# Designing a nanobody against a *Flavipsychrobacter stenotrophus* protein

The target is the secretion system C-terminal sorting domain-containing protein of *Flavipsychrobacter stenotrophus*.

Target sequence, possibly a single domain: MNDVTIIPNPAHNIISVQVTNSNTNGTVELINTIGQLVGKQAISSGTTSMDISALPTGLYIAVVHVNGAMVVKKVQKL

Starting nanobody, numbered sequentially along the chain: QVQLVETGGGLVQPGGSLRLSCTASGFTGRIIFATWYRQAPGKQRELVAVIIRGDGSQNYTDSVRGRFTISRDNTKNMVYLQMNSLKPEDTAVYYCNVDMGDSWGQGTQVTVSS

The predicted pose of the binder on its target:
């Protein structure tokens, strides 16, 4: 089982992607509400930070692939 | 009160195809993204596909990539899952969800067996 947490939410500038059973590589893709990829970053074990300071205020969808599984989270950018 | 109704499941041979449909009613806004999950007996519900908008922003779990296609009808409130090259491990109850809401339908059973 892979618990994925993204904090803070809402966020101003930085989000941290935390995977509790993360001894393998993964990815996070940040996608806006019209379906455009606006950020992508590799996840290694533990916590990975992603700078979102340049993104417009709004709702984003984070698609996280880890250990062959997929998790989706809503992220509110302030 | 969003209500979700999944249809299109059934019994199919390995290698076969099914097309699942999801009707969302009671939704008062625009659906931003839609998802399909599946749940096999004794297992947790797992995400298999997501679509954001109707054109080109789809993601899939590794086990279904290349075999399943999520789509949306431009007339809104309809979501589809085309399942090709079905395998016994795809046997599960399939559920749709919209915008990660708390409402769930009864799901539709897919059984892949010879």
């Amino acid at each position: 089982m892979n618990d994925v947490t993204i904090i803070p939410n809402p966020a101003h500038n930085i989000i941290s992607v935390q995977v509790t059973n993360s001894n393998t590589n993964g990815t996070v893709e940040l996608i806006n509400t019209i379906g455009q990829l606006v950020g992508k970053q590799a996840i290694s074990s533990g916590t990975t930070s992603m700078d979102i300071s340049a993104l417009p205020t709004g709702l984003y969808i984070a698609v996280v692939h880890v250990n062959g599984a997929m998790v989706v989270k809503k992220v509110q950018k302030l | 009160q969003v209500q979700l109704v999944e249809t299109g499941g059934g019994l199919v041979q390995p290698g076969g195809s099914l097309r699942l449909s999801c009707t969302a009613s009671g939704f008062t806004g625009r659906i931003i993204f839609a998802t399909w999950y599946r749940q096999a007996p004794g297992k947790q519900r797992e995400l298999v596909a997501v679509i954001i908008r109707g054109d080109g922003s789809q993601n899939y779990t590794d086990s279904v990539r290349g075999r399943f296609t999520i789509s949306r009808d431009n007339t809104k409130n309809m979501v589809y899952l085309q399942m090709n090259s079905l395998k016994p491990e795809d046997t599960a109850v399939y559920y749709c969800n919209v915008d990660m809401g708390d409402s769930w339908g009864q799901g539709t059973q897919v059984t892949v067996s010879s």

All structures and binding outcomes here are computed predictions, not measurements.

## Round 1: G54->R

The replacement G54->R, in the nanobody's CDR2 loop, scores below the starting design and is dropped. Glycine has no lasting contact with the target, whereas arginine lies against target G35 and forms a hydrogen bond with it, backbone to backbone.

The whole nanobody also shifts. Its I32 slides from target T33 to I34, its F33 leaves target K74 for I31 and T33, and its L47 loses target V71. This rearrangement may cost more than the new bond provides.

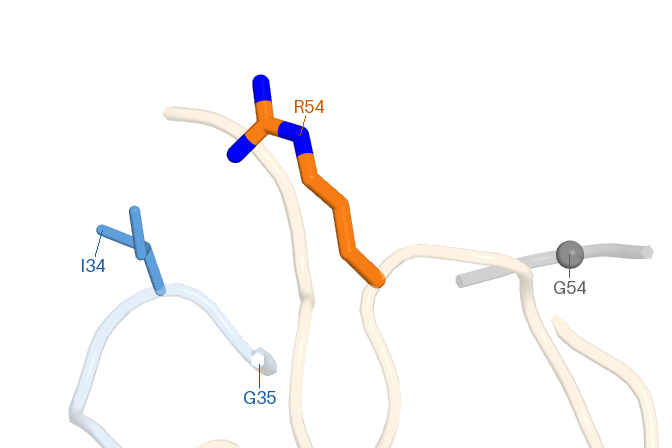
G54->R near target I34 and G35, with the old binder laid onto the new pose, the old side chain gray, the new one orange and target residues blue. Each close-up shows one of several predicted models, with close polar atoms joined by dashes; the discussion ignores those that don't recur across predictions.

## Round 2: R53->I

Computed binding goes down with R53->I in CDR2, so the starting design stays. Arginine only grazes the target loop at T33, I34 and G35, and isoleucine makes no consistent contact. Binder D55 now meets target G35, but binder S57 stops resting on that glycine, and binder I52 loses target I61. Position 53 may matter through the way it places its neighbors.

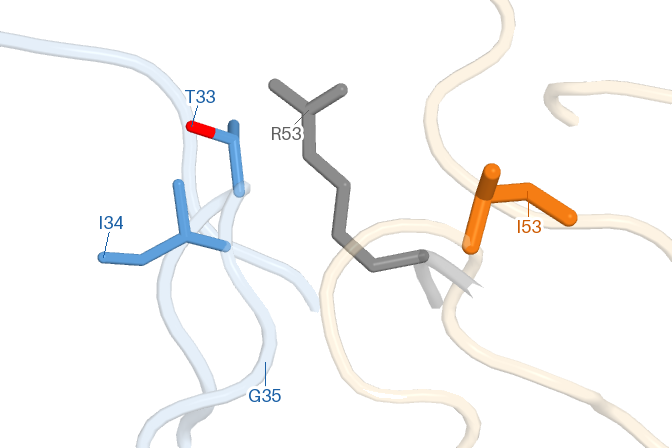
R53->I beside target T33, I34 and G35.

## Round 3: M100->S

M100->S in CDR3 scores about level with the starting design and is not kept. Methionine stretches along target V72, K73 and K74, while the short serine just brushes V72 and K74. Elsewhere, binder N59 gains a hydrogen bond to target H65. Either the methionine's packing is worth little or the new bond offsets its loss.

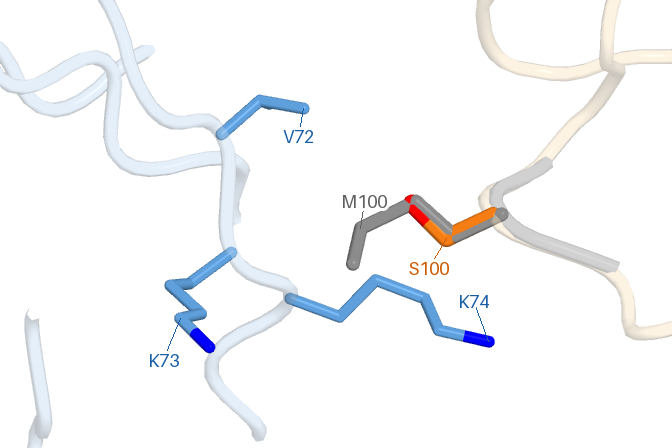
M100->S beside target V72, K73 and K74.

## Round 4: D55->S

With D55->S in CDR2, computed binding goes up, giving a new best design so far. Neither residue has a stable contact with the target. Binder N59 gains a hydrogen bond to target H65, but that bond brought no net gain in round 3, so the contacts do not clearly explain the result. Removing a negative charge or changing the loop's preferred shape might contribute.

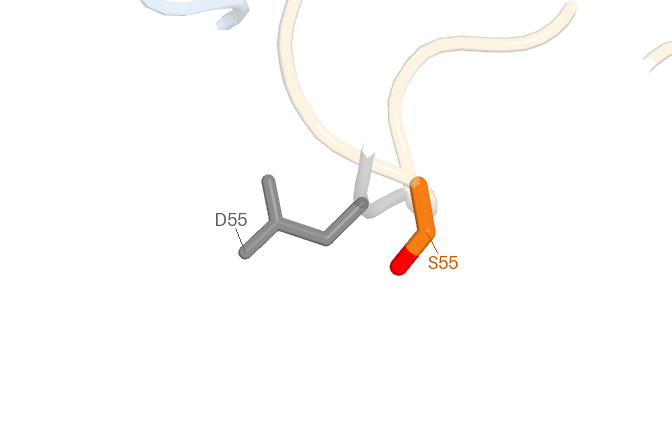
D55->S, with no target residue near enough to draw.

## Round 5: I52->F + G54->R + S57->R

The CDR2 combination I52->F + G54->R + S57->R scores above the round 4 design. All three are carried forward, with S55, as the best design so far.

Phenylalanine keeps isoleucine's contacts with target I31, G35 and I61, gives up T33 and reaches V63. Its broad, nonpolar ring plausibly suits this hydrophobic patch. Binder R54 leans on target I34, which glycine only skimmed. Binder R57 lies against target I31, giving up serine's hydrogen bond to the target G35 backbone.

Binder S55 now bonds to that backbone instead and adds a main-chain hydrogen bond with target I34. There are losses too: binder F33 leaves target K74, binder V50 leaves target V72, and binder N59 loses its bond to target H65. This round alone cannot divide the credit among the replacements.

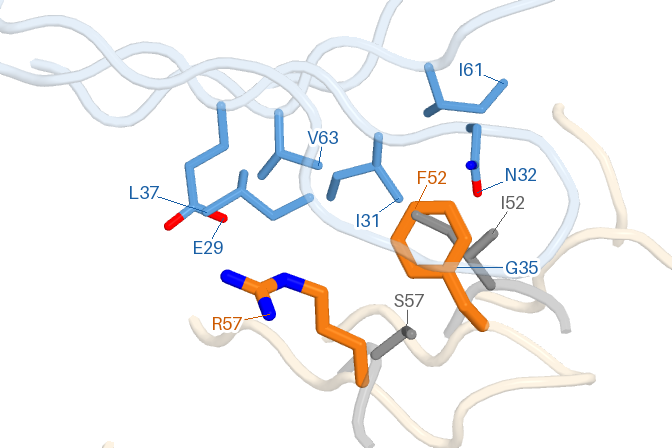
I52->F and S57->R among target residues including I31, G35, I61 and V63.

## Round 6: F52->I

F52->I scores far below the best design so far, and phenylalanine stays. Isoleucine still meets target I31, G35 and I61 but falls short of V63. Binder N59 loses a hydrogen bond to target E29, while binder F33 regains target K74. This reversal isolates one part of round 5: with R54 and R57 present, F52 matters greatly, probably because it covers the hydrophobic patch more fully.

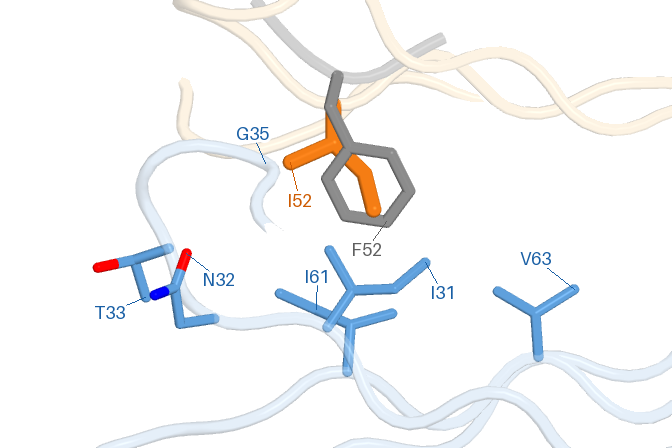
F52->I with target residues including I31, G35, I61 and V63.

## Round 7: F52->T + D99->E + M100->G

Computed binding goes down sharply with F52->T + D99->E + M100->G, and the set is discarded. The small threonine hardly reaches target I31, G35 and I61. In CDR3, E99 keeps the hydrogen bond from its backbone to target K74, but G100 gives up methionine's contacts along target V72 to K74. Binder F33 again picks up target K74. Losing the ring is a likely cause, given round 6, though the CDR3 replacements may add to it.

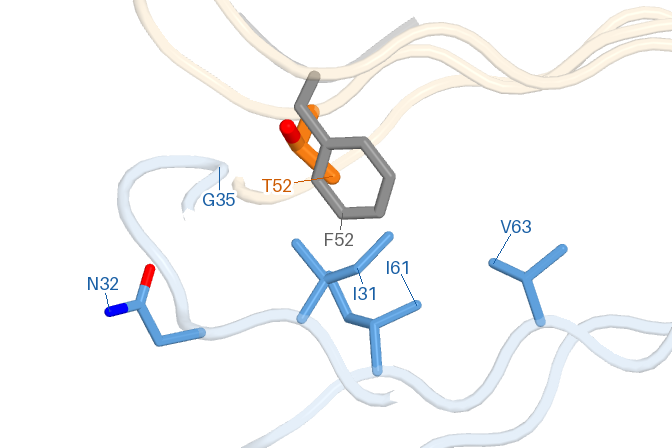
F52->T facing target I31, N32, G35, I61 and V63.

## Round 8: F52->N

The design with F52->N scores far below the best design so far and is set aside. Asparagine bonds to the backbone of target T33 and touches G35, but abandons I31, I61 and V63. The hydrogen bonds from binder S55 to target I34 and from binder N59 to target E29 also disappear. A new polar bond seems a poor trade for covering hydrophobic side chains.

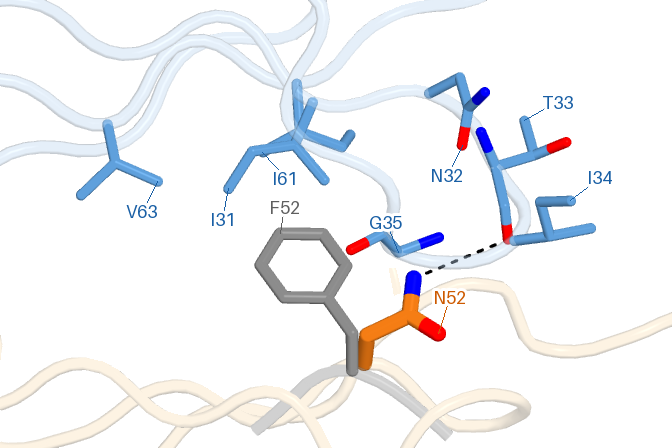
F52->N with target residues including I31, T33, G35, I61 and V63.

## Round 9: I32->L + R54->I + S55->G

Together, I32->L + R54->I + S55->G send computed binding far down, and none is kept. L32 in CDR1 still sits against target T33, and I54 in CDR2 against target I34. The visible loss is at binder position 55, where glycine lacks serine's hydrogen bonds to target I34 and G35. Its flexibility may loosen the loop, but its effect cannot be separated from the other two.

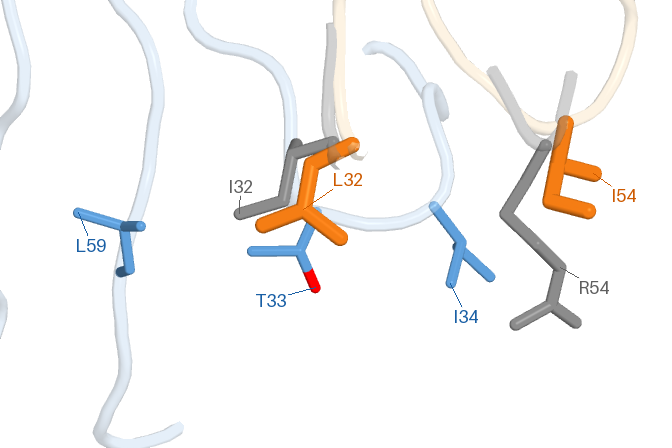
R54->I and I32->L near target T33, I34 and L59.

## Round 10: M100->L

M100->L leaves computed binding essentially unchanged, so methionine remains. Leucine, similarly nonpolar, covers the same target V72, K73 and K74. In the binder's framework, T61 exchanges a hydrogen bond to the target G68 backbone for contact with A69 and M70. Taken with round 3, this suggests that position 100 is fairly tolerant.

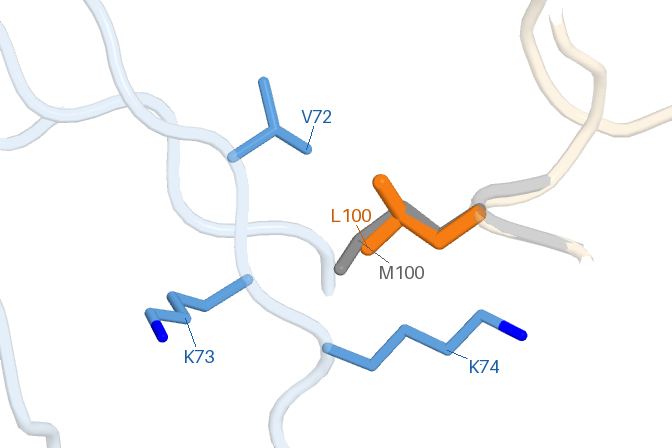
M100->L along target V72, K73 and K74.

## Round 11: V50->K

V50->K in CDR2 scores far below the best design so far and is rejected. Valine rests on target M70, whereas lysine reaches V72. Binder S55 gains a bond to the target I34 backbone, but binder L47, F52 and N59 lose contact with target V71, V63 and H65, respectively. A long, charged side chain probably fits badly on this nonpolar surface and unsettles the packing around it.

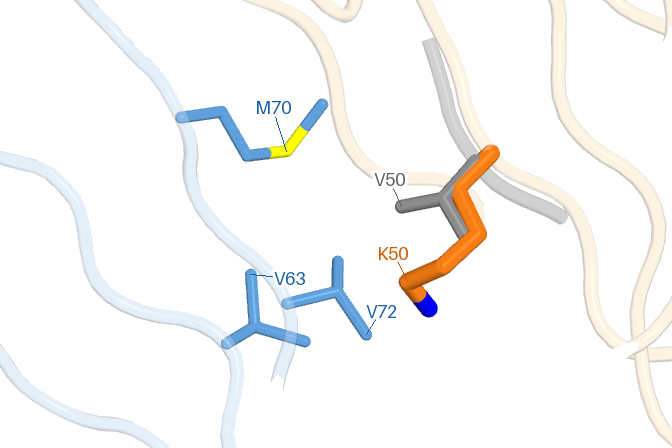
V50->K near target V63, M70 and V72.

## Round 12: R54->M + N59->Y + D99->E

Computed binding holds roughly steady with R54->M + N59->Y + D99->E, and the best design so far stands. Binder M54 keeps the contact with target I34, and binder E99 its backbone bond to target K74. In CDR2, Y59 preserves asparagine's hydrogen bond to target E29 and its contacts with V63, H65 and M70, while also pressing against E29 and I31.

In exchange, binder S55 loses its main-chain bond with target I34, and binder M100 leaves target K74. The gains and losses may cancel, or each may be small.

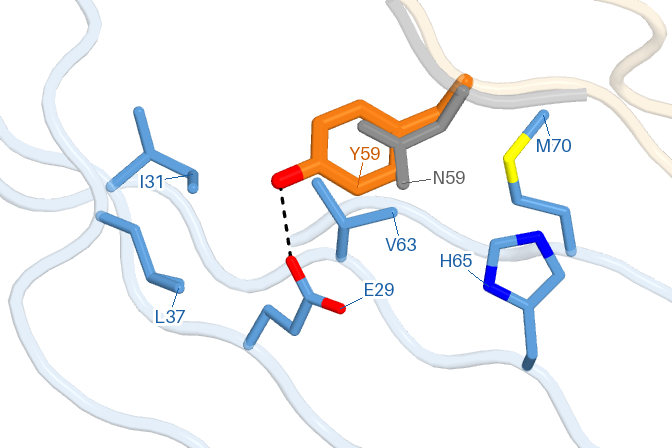
N59->Y among target E29, I31, L37, V63, H65 and M70.

## Round 13: F52->Y

With F52->Y, computed binding goes down steeply, so F52 is retained. Tyrosine adds only a hydroxyl group, yet it loses target I61 and V63 while keeping I31 and G35. The hydrophobic patch probably has neither room nor a partner for that polar tip. An aromatic ring alone is apparently not enough.

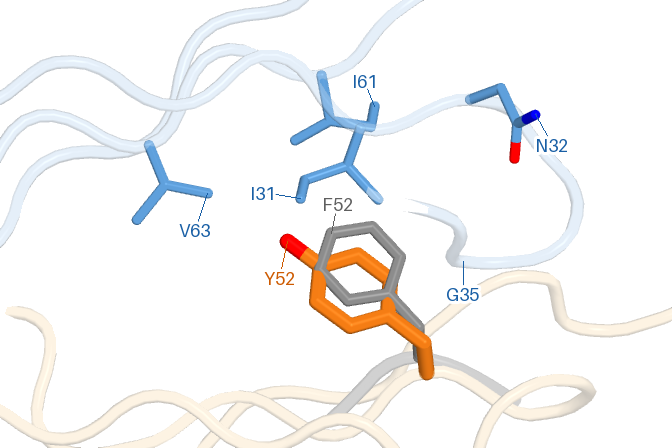
F52->Y facing target I31, N32, G35, I61 and V63.

## Round 14: R30->P

R30->P in CDR1 scores on a par with the best design so far and is not adopted. Neither residue makes sustained contact with the target, which may be why removing a charge and restricting the backbone here has so little effect.

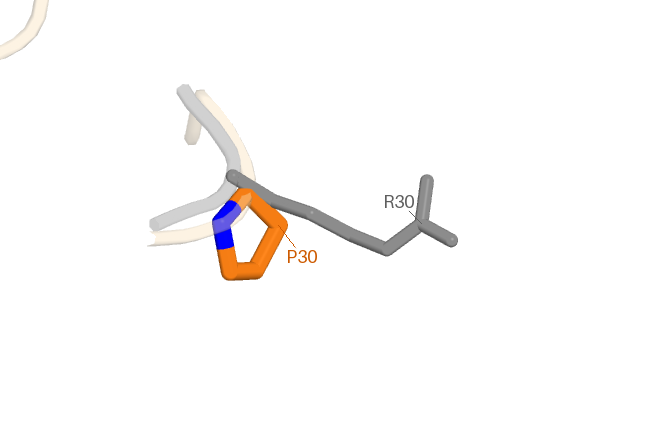
R30->P, with no target residue within drawing distance.

## Round 15: I32->L + F33->Y + S55->T

The set I32->L + F33->Y + S55->T scores far below the best design so far and is dropped. In CDR1, L32 still meets target T33, while Y33 keeps target I61 but loses V72. In CDR2, T55 retains serine's hydrogen bonds and also touches target Q36.

These modest contact changes do not readily explain so large a fall. A hydroxyl near nonpolar target residues could be responsible, as could the altered shape at binder position 32 or 55.

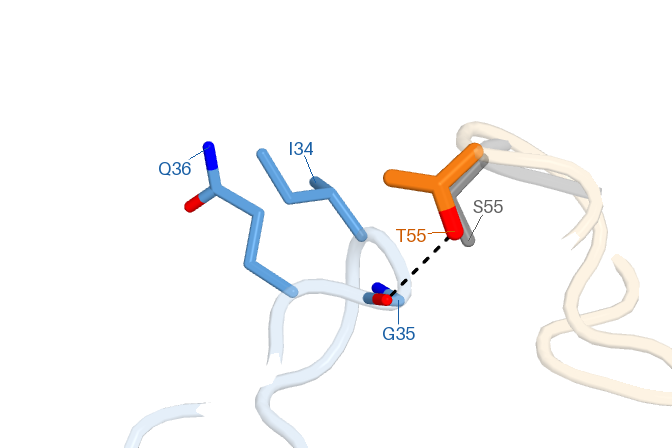
S55->T beside target I34, G35 and Q36.

## Round 16: I32->L + F52->Y + R54->E

Computed binding goes far down under I32->L + F52->Y + R54->E, and nothing is carried forward. Binder L32 and E54 maintain the contacts with target T33 and I34, respectively, while binder Y52 again loses target I61 and V63. Tyrosine caused a large fall by itself in round 13 and could account for this one, leaving the effects of leucine and the charge reversal unknown.

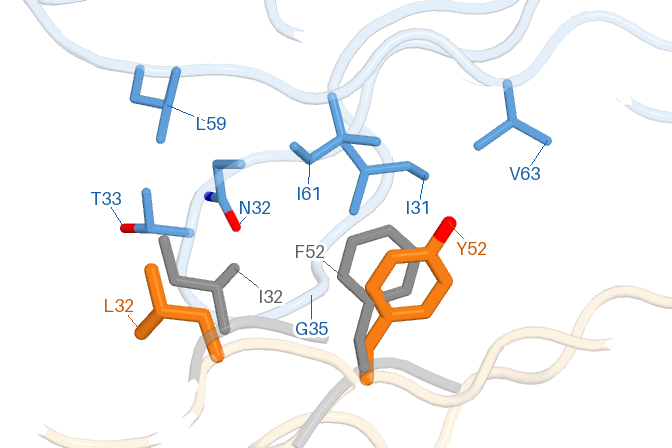
F52->Y and I32->L with target residues including I31, T33, I61 and V63.

## Round 17: I32->N

I32->N in CDR1 scores far below the best design so far, and isoleucine stays. Isoleucine sits against target T33, which asparagine scarcely reaches. Leucine preserves that contact, yet every combination containing it also fell sharply. Isoleucine's shape may therefore matter along with its nonpolar character, although leucine was never tested alone.

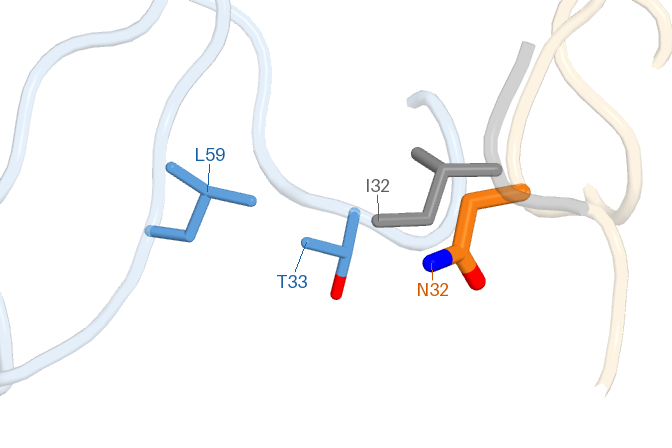
I32->N near target T33 and L59.

## The resulting design

The best design overall comes from round 5. It carries I52->F + G54->R + D55->S + S57->R and scores far above the starting nanobody, with a confidently predicted interface.

Final sequence: QVQLVETGGGLVQPGGSLRLSCTASGFTGRIIFATWYRQAPGKQRELVAVIFRRSGRQNYTDSVRGRFTISRDNTKNMVYLQMNSLKPEDTAVYYCNVDMGDSWGQGTQVTVSS

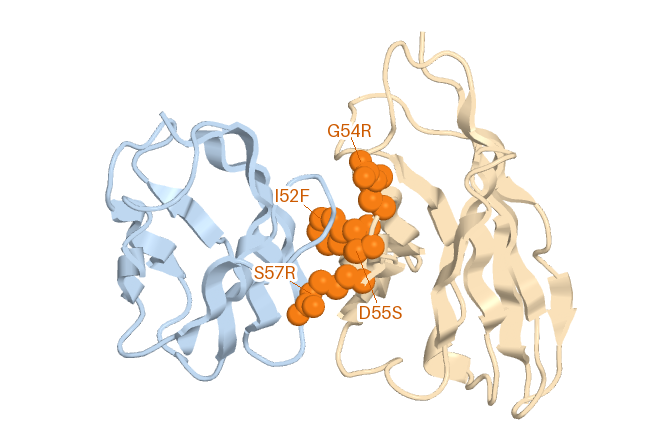
The final complex, with the target pale blue, the binder pale orange and side chains that differ from the start as orange spheres.

## What this target wants from a binder

The predictions most clearly favor phenylalanine at binder position 52, covering target I31, G35, I61 and V63. Isoleucine, asparagine and tyrosine each do far worse there. They also favor isoleucine at binder position 32, against target T33, and a compact nonpolar residue such as valine at binder position 50, against target M70. Binder F33 and L47 extend the hydrophobic surface, though neither was varied alone.

Hydrogen bonds border this core. Serine is favored at binder position 55, where it engages the backbone of target I34 and G35 in the final model. Binder N59 bonds to target E29, framework Y60 and R65 to target H65, framework T61 and D62 to target G68, and the backbone of binder D99 to target K74. There appears to be more freedom at binder positions 30 and 100 and, judging from one combined round, at 54, 59 and 99.

The predictions argue against shrinking the binder's F52 or giving it a polar tip, placing lysine at 50 or asparagine at 32, and exchanging R53 for isoleucine. In these models, an added hydrogen bond does not make up for disturbing the hydrophobic core.